Biochemist: The target is the calponin-homology domain of human leucine-rich repeat and calponin homology domain-containing protein 4.

Target sequence: VPDEKDLMTQLRQVLESRLQRPLPEDLAEALASGVILCQLANQLRPRSVPFIHVPSPAVPKLSALKARKNVESFLEACRKMGVPEADLCSPSDLLQGTARGLRTALEAVKRVGG

Starting nanobody: EVQLVESGGGLVQPGGSLRLSCAASGFTFSDYDMSWVRQAPGKGLEWIGTIWDEGELDYNPSLKSLVTISRDNSKNTLYLQMNSLRAEDTATYYCAANSGGYSEDDDGLKVYWGQGTTVTVSS

Here is the predicted structure of the unmutated complex.
């Protein structure tokens, strides 16, 4: 079983390749808003996440409710892409950046890319 | 045409209170996140707080005890109640509306600003 460092490295490579941009050094924090994950889902299958909540110049942060909506949308997109329920993490796993959250994101890529 | 028009500003003595209003038109008000932002003379923008489209509130922690934000979706109006005003609260106060996010069909996040209303706190 790959350790968390290996998962983080694999996920960063996939995200930067798919989204064609560099990502911040603290990937777990960067993913906590759910924006990047929703963008990944739409890159894998267009319109998988119908609406992505983002911060703005007038609002310097994303609310906890909006971040949770994003990660829930990502998980539903993963489900529709064929990630089995047993392989899905909780929304809290993605918000906190746990190893299970990282594995869910990688599994989605494998199933669409595969 | 989107319009945001602030009102209620003026001259007030220290310790006083004001209620600012922002009248909105040209978009579906209940779908937008609404914010108050201020700019003191010679300073940058300072976020005061946001009332999200679902009604949740977030405030700048340094201002949270001094302000209350509310919205009335039936009147398309955003409010800012300010209490115990001090000279450092002298600023132009702006309301802002943002769509909160985007879909793949959108041209990105939509953000609109009012012209501002000036509050002067002076004895």
């Amino acid at each position: 079983v790959p350790d968390e460092k290996d998962l983080m490295t694999q996920l960063r490579q996939v995200l930067e390749s798919r989204l064609q941009r560099p990502l911040p050094e603290d990937l777990a924090e960067a993913l906590a808003s759910g924006v990047i994950l929703c963008q990944l889902a739409n890159q894998l299958r267009p319109r998988s996440v119908p609406f992505i909540h983002v911060p703005s110049p007038a609002v310097p942060k994303l609310s906890a409710l909006k971040a949770r909506k994003n990660v829930e949308s990502f998980l539903e997109a993963c489900r529709k892409m064929g990630v089995p329920e047993a392989d899905l993490c909780s929304p809290s796993d993605l918000l906190q950046g746990t190893a299970r959250g990282l594995r869910t994101a990688l599994e989605a890529v494998k199933r669409v890319g595969g | 045409e989107v319009q945001l028009v602030e009102s209620g500003g003026g001259l007030v003595q220290p310790g006083g209170s004001l209620r600012l209003s922002c009248a909105a038109s040209g978009f579906t008000f209940s779908d937008y996140d609404m914010s108050w932002v201020r700019q003191a003379p010679g300073k940058g923008l300072e976020w005061i707080g946001t009332i999200w489209d679902e009604g949740e509130l977030d405030y700048n922690p340094s201002l949270k005890s001094l302000v209350t934000i509310s919205r009335d979706n039936s009147k398309n109006t955003l409010y800012l109640q300010m209490n115990s005003l001090r000279a450092e609260d002298t600023a132009t106060y702006y309301c802002a509306a943002n769509s909160g996010g985007y879909s793949e069909d959108d041209d990105g996040l939509k953000v609109y600003w009012g012209q501002g209303t000036t509050v002067t706190v002076s004895s």

Structural biologist: The structures and binding outcomes here are all computed, not measured.

Biochemist: Numbering each chain sequentially, take the binder's tyrosine 102 to methionine, in CDR3. Is that affinity-enhancing, affinity-reducing or neutral?

Structural biologist: Predicted to be strongly affinity-reducing against our reference, the starting design. Tyr102 hydrogen-bonds to target Gln39, pairs backbones with Ile52 and rests against Ile52 and Val54. With methionine, no reliable binding mode emerges, suggesting that the ring, its hydroxyl or both anchor this loop.

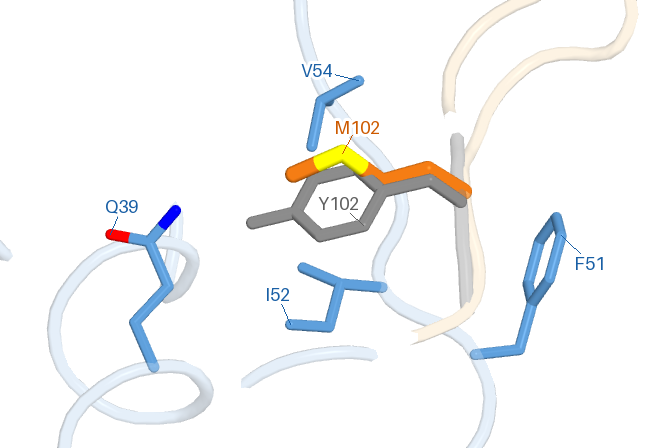
Tyrosine 102 (gray) to methionine (orange), with target Gln39, Phe51, Ile52 and Val54 in blue. Here and below, any dashes link polar atoms that lie close in one sampled model; the text counts only contacts that most of the models share.

Biochemist: Good or bad for binding: glycine 100 to aspartate, in CDR3?

Structural biologist: Bad, by prediction. Gly100 makes a backbone-to-backbone hydrogen bond with target Val54, and the variant cannot be placed with confidence. Such a close approach may leave little room for a side chain.

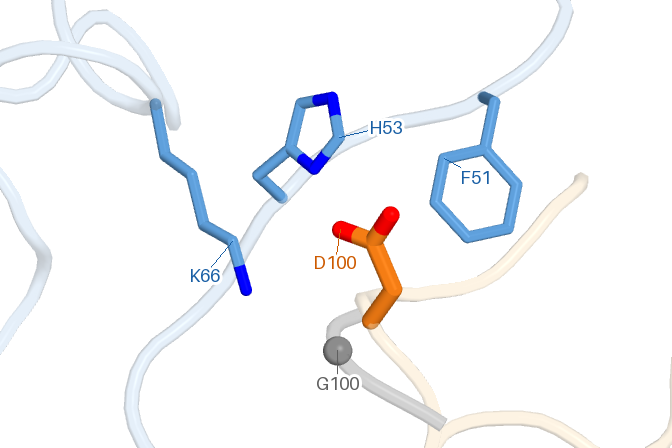
Glycine 100 to aspartate, with target Phe51, His53 and Lys66.

Biochemist: Does aspartate 58 to asparagine, in CDR2, make a stronger or weaker binder than the reference?

Structural biologist: Neither; predicted binding is about equivalent. Asp58 grazes target Ser63, while Asn58 grazes Lys61. Removing the charge seems to matter little here, and the mutation is not kept.

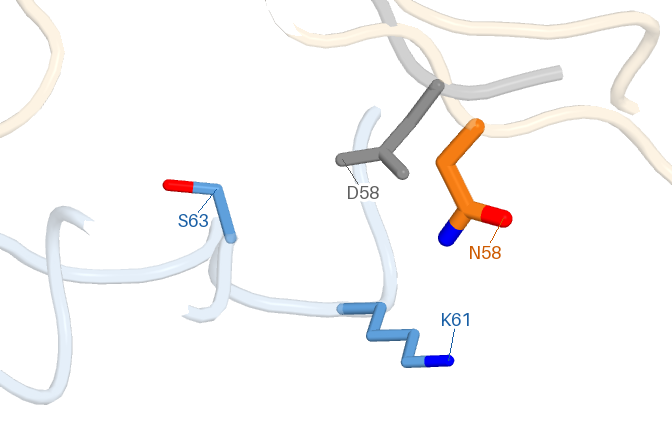
Aspartate 58 to asparagine, with target Lys61 and Ser63.

Biochemist: Is asparagine 98 to aspartate, in CDR3, an improvement?

Structural biologist: Yes, a predicted improvement, and it becomes the reference. Asn98 lies against target Ser56; Asp98 keeps that contact and adds a hydrogen bond to it. A carboxylate is a good hydrogen-bond acceptor, which plausibly explains the gain.

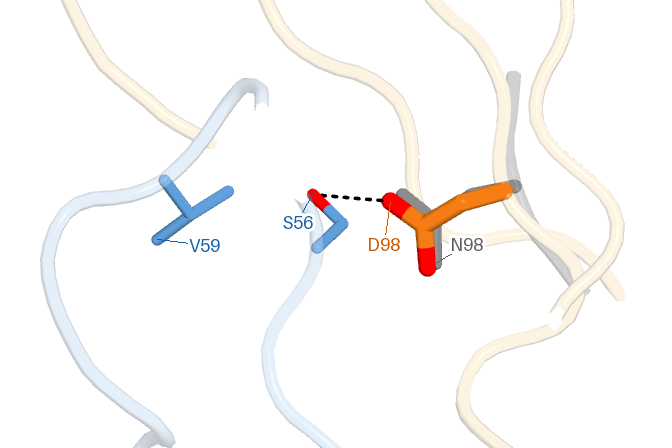
Asparagine 98 to aspartate, with target Ser56 and Val59.

Biochemist: I need a binder at least as good as this reference. Does adding aspartate 58 to asparagine clear that bar?

Structural biologist: Yes, it roughly matches it in predicted binding, but is not retained. Asp58 only brushes target Ser63 and Asn58 finds no consistent partner, so there is apparently little to lose.

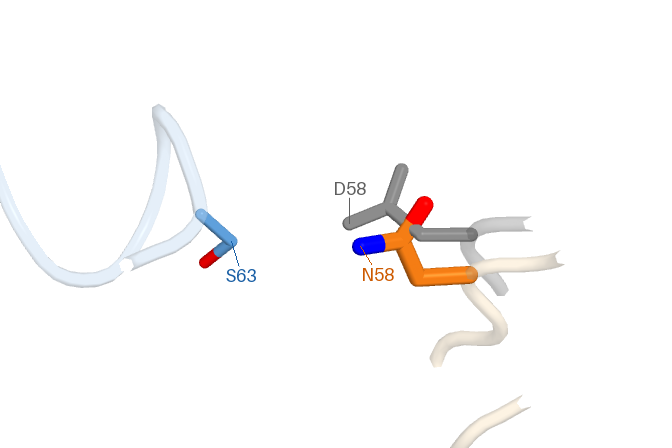
Aspartate 58 to asparagine, with target Ser63.

Biochemist: How would you categorise serine 103 to valine, in CDR3?

Structural biologist: As affinity-reducing in the predictions. Both residues only skim target Pro50 and Phe51, so the contacts don't explain the drop.

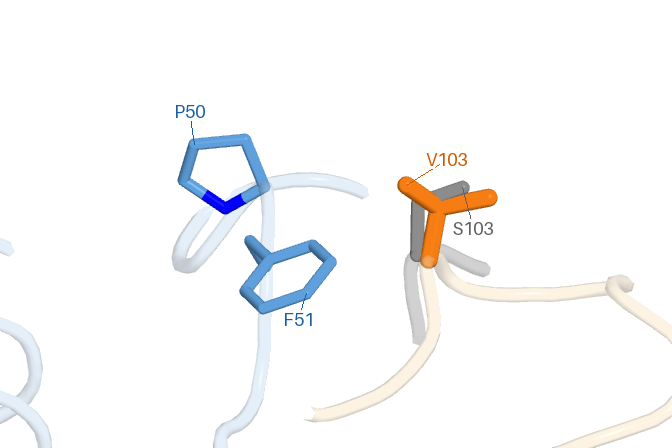
Serine 103 to valine, with target Pro50 and Phe51.

Biochemist: Is glycine 101 to tyrosine, in the same loop, good or bad for binding?

Structural biologist: It is expected to be bad. Gly101 lightly touches the target from Phe51 to Val54. Tyrosine settles against Phe51 and His53, and binder Ser103 also packs against Phe51. However, binder Asp98 loses its packing with target Ser56, as does binder Glu104 with Pro46 and Arg47. Accommodating this ring may unsettle the rest of CDR3.

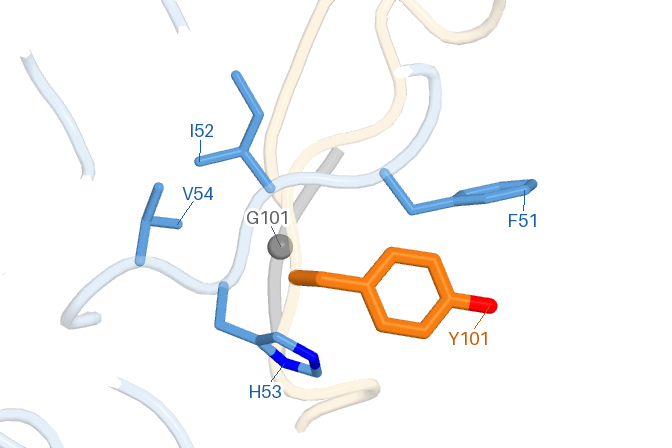
Glycine 101 to tyrosine, with target Phe51, Ile52, His53 and Val54.

Biochemist: And glycine 101 to threonine: stronger than the reference, or weaker?

Structural biologist: A weaker binder, as modelled. Glycine's light contacts give way to an uncertain placement of the nanobody. Threonine branches close to the backbone and might restrict the loop's shape, but there are no dependable contacts to support that idea.

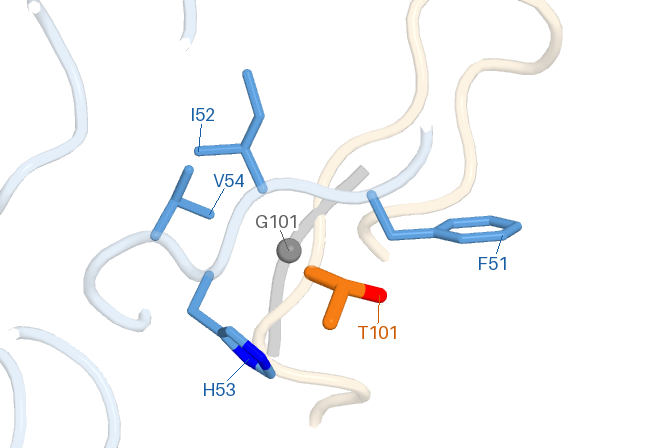
Glycine 101 to threonine, with target Phe51, Ile52, His53 and Val54.

Biochemist: Does tryptophan 52 to phenylalanine, in CDR2, improve on the reference?

Structural biologist: Yes, predicted binding improves, and Phe52 joins Asp98 in the reference. It keeps tryptophan's contacts with target Val59, Ser63 and Lys66 and adds Leu62. Binder Ser35 and Trp47 gain hydrogen bonds to the target's Ala58 backbone. Binder Glu54 trades its salt bridge with Lys69 for a hydrogen bond to Ser63, and binder Asp98 loses packing against Ser56. The smaller ring may let the target loop seat more snugly.

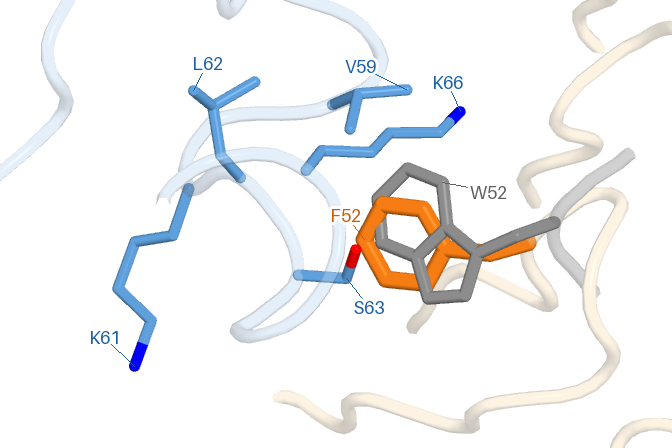
Tryptophan 52 to phenylalanine, with target Val59, Leu62, Ser63 and Lys66.

Biochemist: Is serine 35 to aspartate, in CDR1, at least as good as that?

Structural biologist: No, its predicted binding falls short. Aspartate still touches target Ala58, but the hydrogen bonds to that backbone from binder positions 35 and 47 disappear, and nearby packing rearranges. The likely reason is that serine's hydroxyl can donate a hydrogen bond to a backbone carbonyl, whereas a carboxylate cannot.

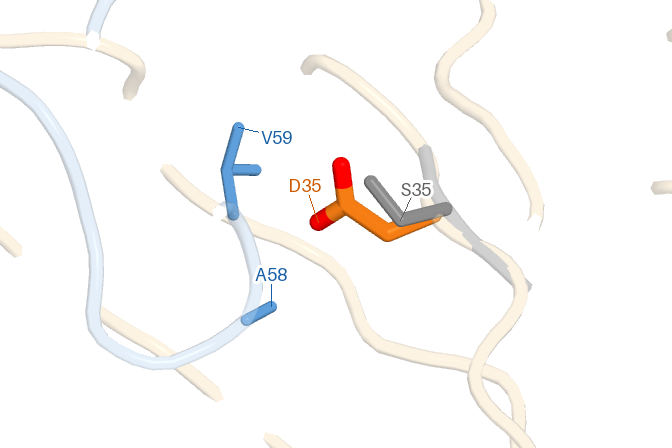
Serine 35 to aspartate, with target Ala58 and Val59 and the old binder superimposed on the new pose.

Biochemist: Which category fits glycine 100 to tryptophan: enhancing, reducing or neutral?

Structural biologist: Reducing, with a large fall in predicted affinity. The reference has glycine's backbone bond to target Val54, while this variant has no convincing bound arrangement. Two very different replacements both fare poorly, so this position probably depends on glycine's size or flexibility.

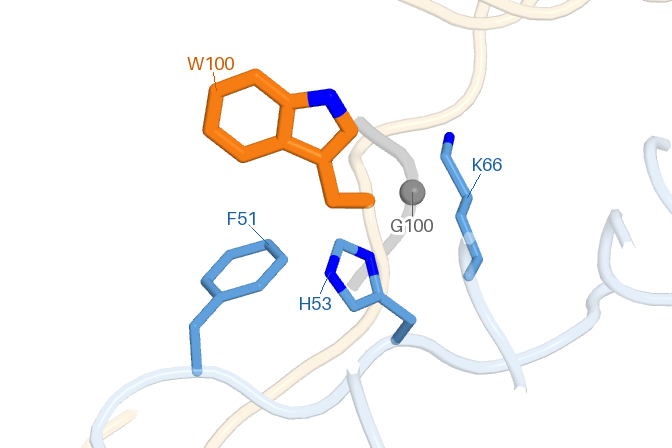
Glycine 100 to tryptophan, superimposed on the earlier design's pose, with target Phe51, His53 and Lys66.

Biochemist: Good or bad: aspartate 53 to glutamate, in CDR2?

Structural biologist: Neither, for computed binding, so Asp53 stays. Its salt bridge with target Lys66 becomes simple packing with the longer glutamate. That particular bridge may be dispensable while a negative charge remains nearby.

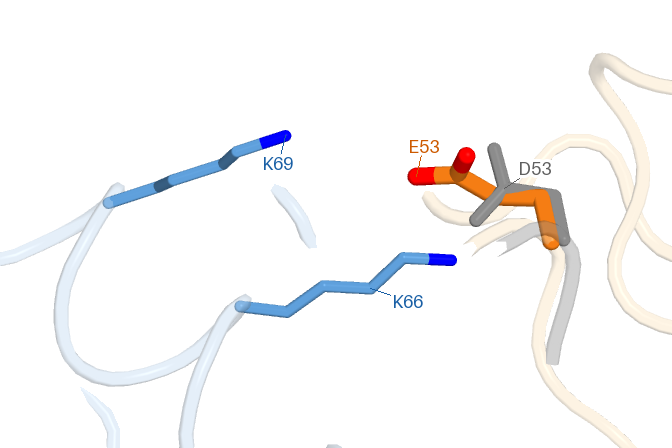
Aspartate 53 to glutamate, with target Lys66 and Lys69.

Biochemist: Which describes the leucine 109 to methionine variant, in CDR3: stronger or weaker?

Structural biologist: Neither; it is expected to bind about equally. Both side chains lie against target Val54 and Ser56, although binder Phe52 loses its contact with Lys66 in the variant. Similarly sized hydrophobic residues seem to do the same job. The reference keeps leucine.

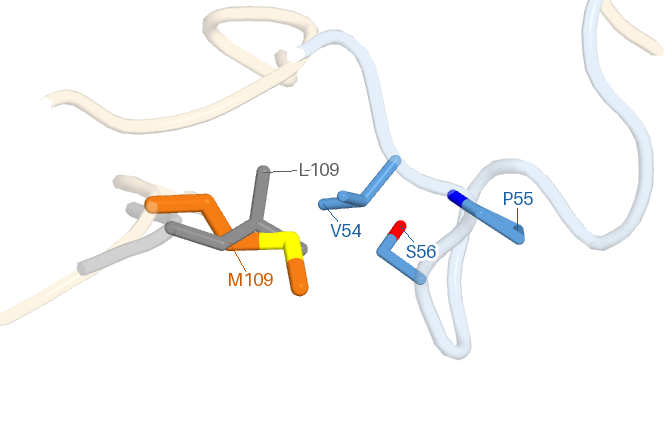
Leucine 109 to methionine, with target Val54, Pro55 and Ser56.

Biochemist: Is glycine 101 to tryptophan an improvement?

Structural biologist: No, it is predicted to be on par, and glycine stays. Where glycine makes only glancing contact, tryptophan presses against target Phe51 and His53. Binder Ser103 gains packing with Phe51, and binder Glu54 and Asp58 gain salt bridges to Lys66 and Lys61, respectively. In exchange, binder Tyr102 loses its Gln39 hydrogen bond and Ile52 packing, and binder Phe52 loses Lys66. A large residue can fit, then, but gains and losses appear to cancel.

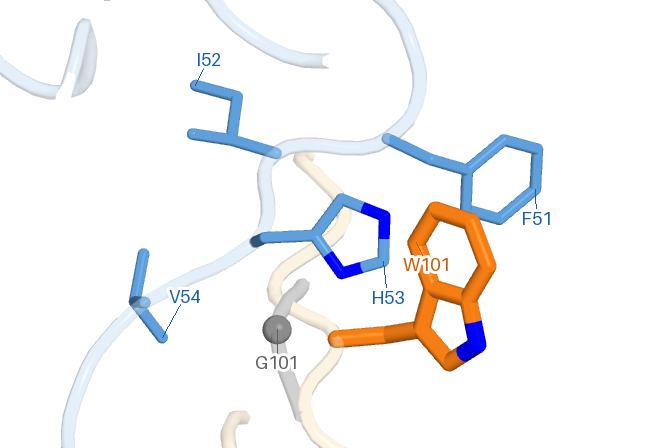
Glycine 101 to tryptophan, with target Phe51, Ile52, His53 and Val54.

Biochemist: With the reference as the bar, does glutamate 54 to aspartate, in CDR2, clear it?

Structural biologist: No, it falls short in the predictions. Glu54 hydrogen-bonds to target Ser63 and leans on Leu65; Asp54 instead forms a salt bridge with Lys69. Binder Phe52 and Glu56 also lose packing against target Leu62 and Ser63, respectively. The charge is unchanged, so glutamate's extra reach probably matters.

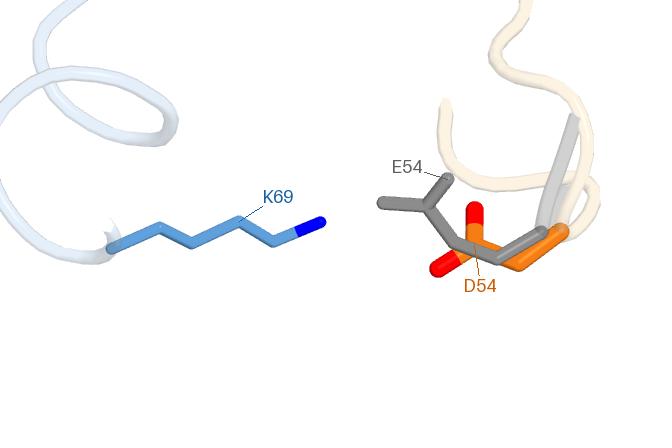
Glutamate 54 to aspartate, with target Lys69 and the old binder superimposed on the new pose.

Biochemist: Categorise aspartate 58 to asparagine on the present reference.

Structural biologist: Affinity-enhancing, as computed, and Asn58 enters the reference. Asp58 grazes target Lys61; Asn58 lightly touches Lys61, Leu62 and Ser63, while binder Glu54 gains a salt bridge to Lys66. This mutation is neutral in both backgrounds containing Trp52, so its value may depend on Phe52, though such faint contacts don't fully explain the gain.

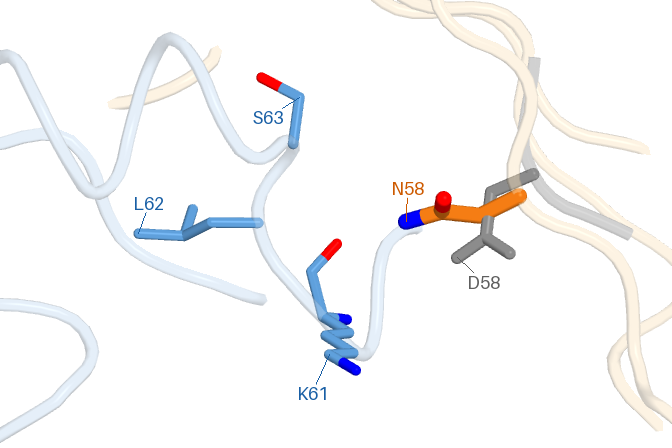
Aspartate 58 to asparagine, with target Lys61, Leu62 and Ser63.

Biochemist: Alanine 96 to leucine, at the base of CDR3: good or bad?

Structural biologist: Bad for predicted binding. Alanine brushes target Ala58, and leucine only brushes Ser56 and Ala58. Binder Asp98 regains packing with Ser56, but binder Ser35 and Trp47 lose their bonds to the Ala58 backbone, and binder Phe52 loses Val59. The added bulk may nudge the target loop out of place.

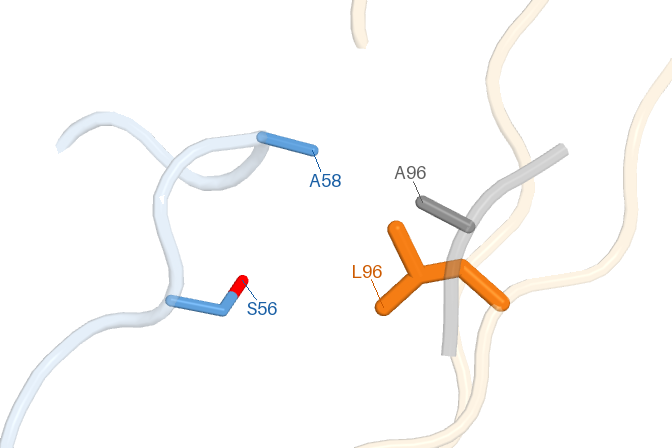
Alanine 96 to leucine, with target Ser56 and Ala58.

Biochemist: Is the aspartate 33 to tryptophan variant, in CDR1, a stronger binder or a weaker one?

Structural biologist: A stronger one, by prediction, and it becomes the reference. Asp33's salt bridge with target Lys66 gives way to packing against His53, Val59, Leu62 and Lys66. Binder Glu54 gains a bridge to Lys69, while binder Glu56 takes over its hydrogen bond to Ser63, gains contact with Leu65 and loses a bond to the Ala64 backbone. Burying a broad ring likely outweighs the lost charge pair.

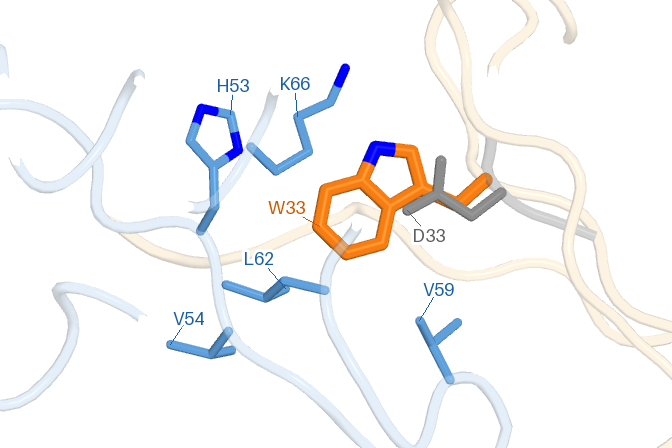
Aspartate 33 to tryptophan, with target His53, Val59, Leu62 and Lys66.

Biochemist: Which design comes out best overall?

Structural biologist: The one combining aspartate 33 to tryptophan, tryptophan 52 to phenylalanine, aspartate 58 to asparagine and asparagine 98 to aspartate. It is predicted to bind far better than the starting nanobody, with a confidently modelled interface.

Its sequence: EVQLVESGGGLVQPGGSLRLSCAASGFTFSDYWMSWVRQAPGKGLEWIGTIFDEGELNYNPSLKSLVTISRDNSKNTLYLQMNSLRAEDTATYYCAADSGGYSEDDDGLKVYWGQGTTVTVSS

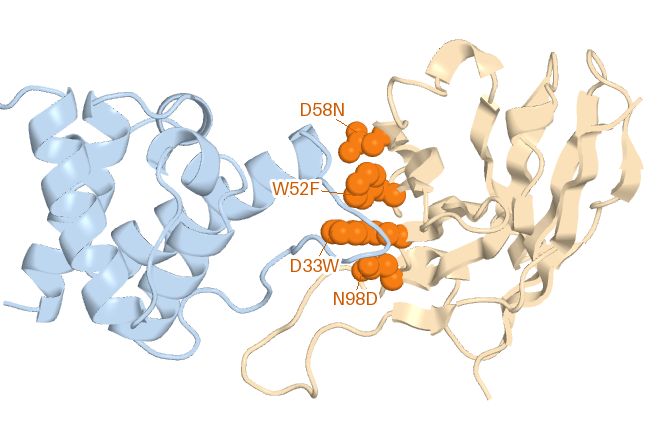
The whole final complex, with the target pale blue, the binder pale orange and side chains that differ from the start as orange spheres.

Biochemist: So what does this target want from a binder?

Structural biologist: The predictions favor a close fit along the target loop from Pro50 to Ser63. In the binder's CDR3, that means Gly100 and Tyr102 pairing with the target backbone, and Asp98 hydrogen-bonding to Ser56. Position 109 accepts leucine or methionine. Binder Glu104 and Asp105 engage target Arg47, though no variant tests them.

Around target Val59 and Leu62, they favor aromatic packing from binder Trp33 and Phe52. Alongside these, binder Ser35 and Trp47 hydrogen-bond to the target backbone at Ala58, and binder Asn58 does so at Lys61 and Leu62. Acidic side chains at binder positions 53, 54 and 56 complement the target helix bearing Lys66 and Lys69, with either acid tolerated at 53 and glutamate preferred at 54.

They disfavor methionine at binder position 102, the side chains tried at 100, aspartate at 35, leucine at 96 and valine at 103. At 101, tyrosine and threonine lower predicted binding and tryptophan brings no net gain, so a new contact is best judged together with whatever it displaces.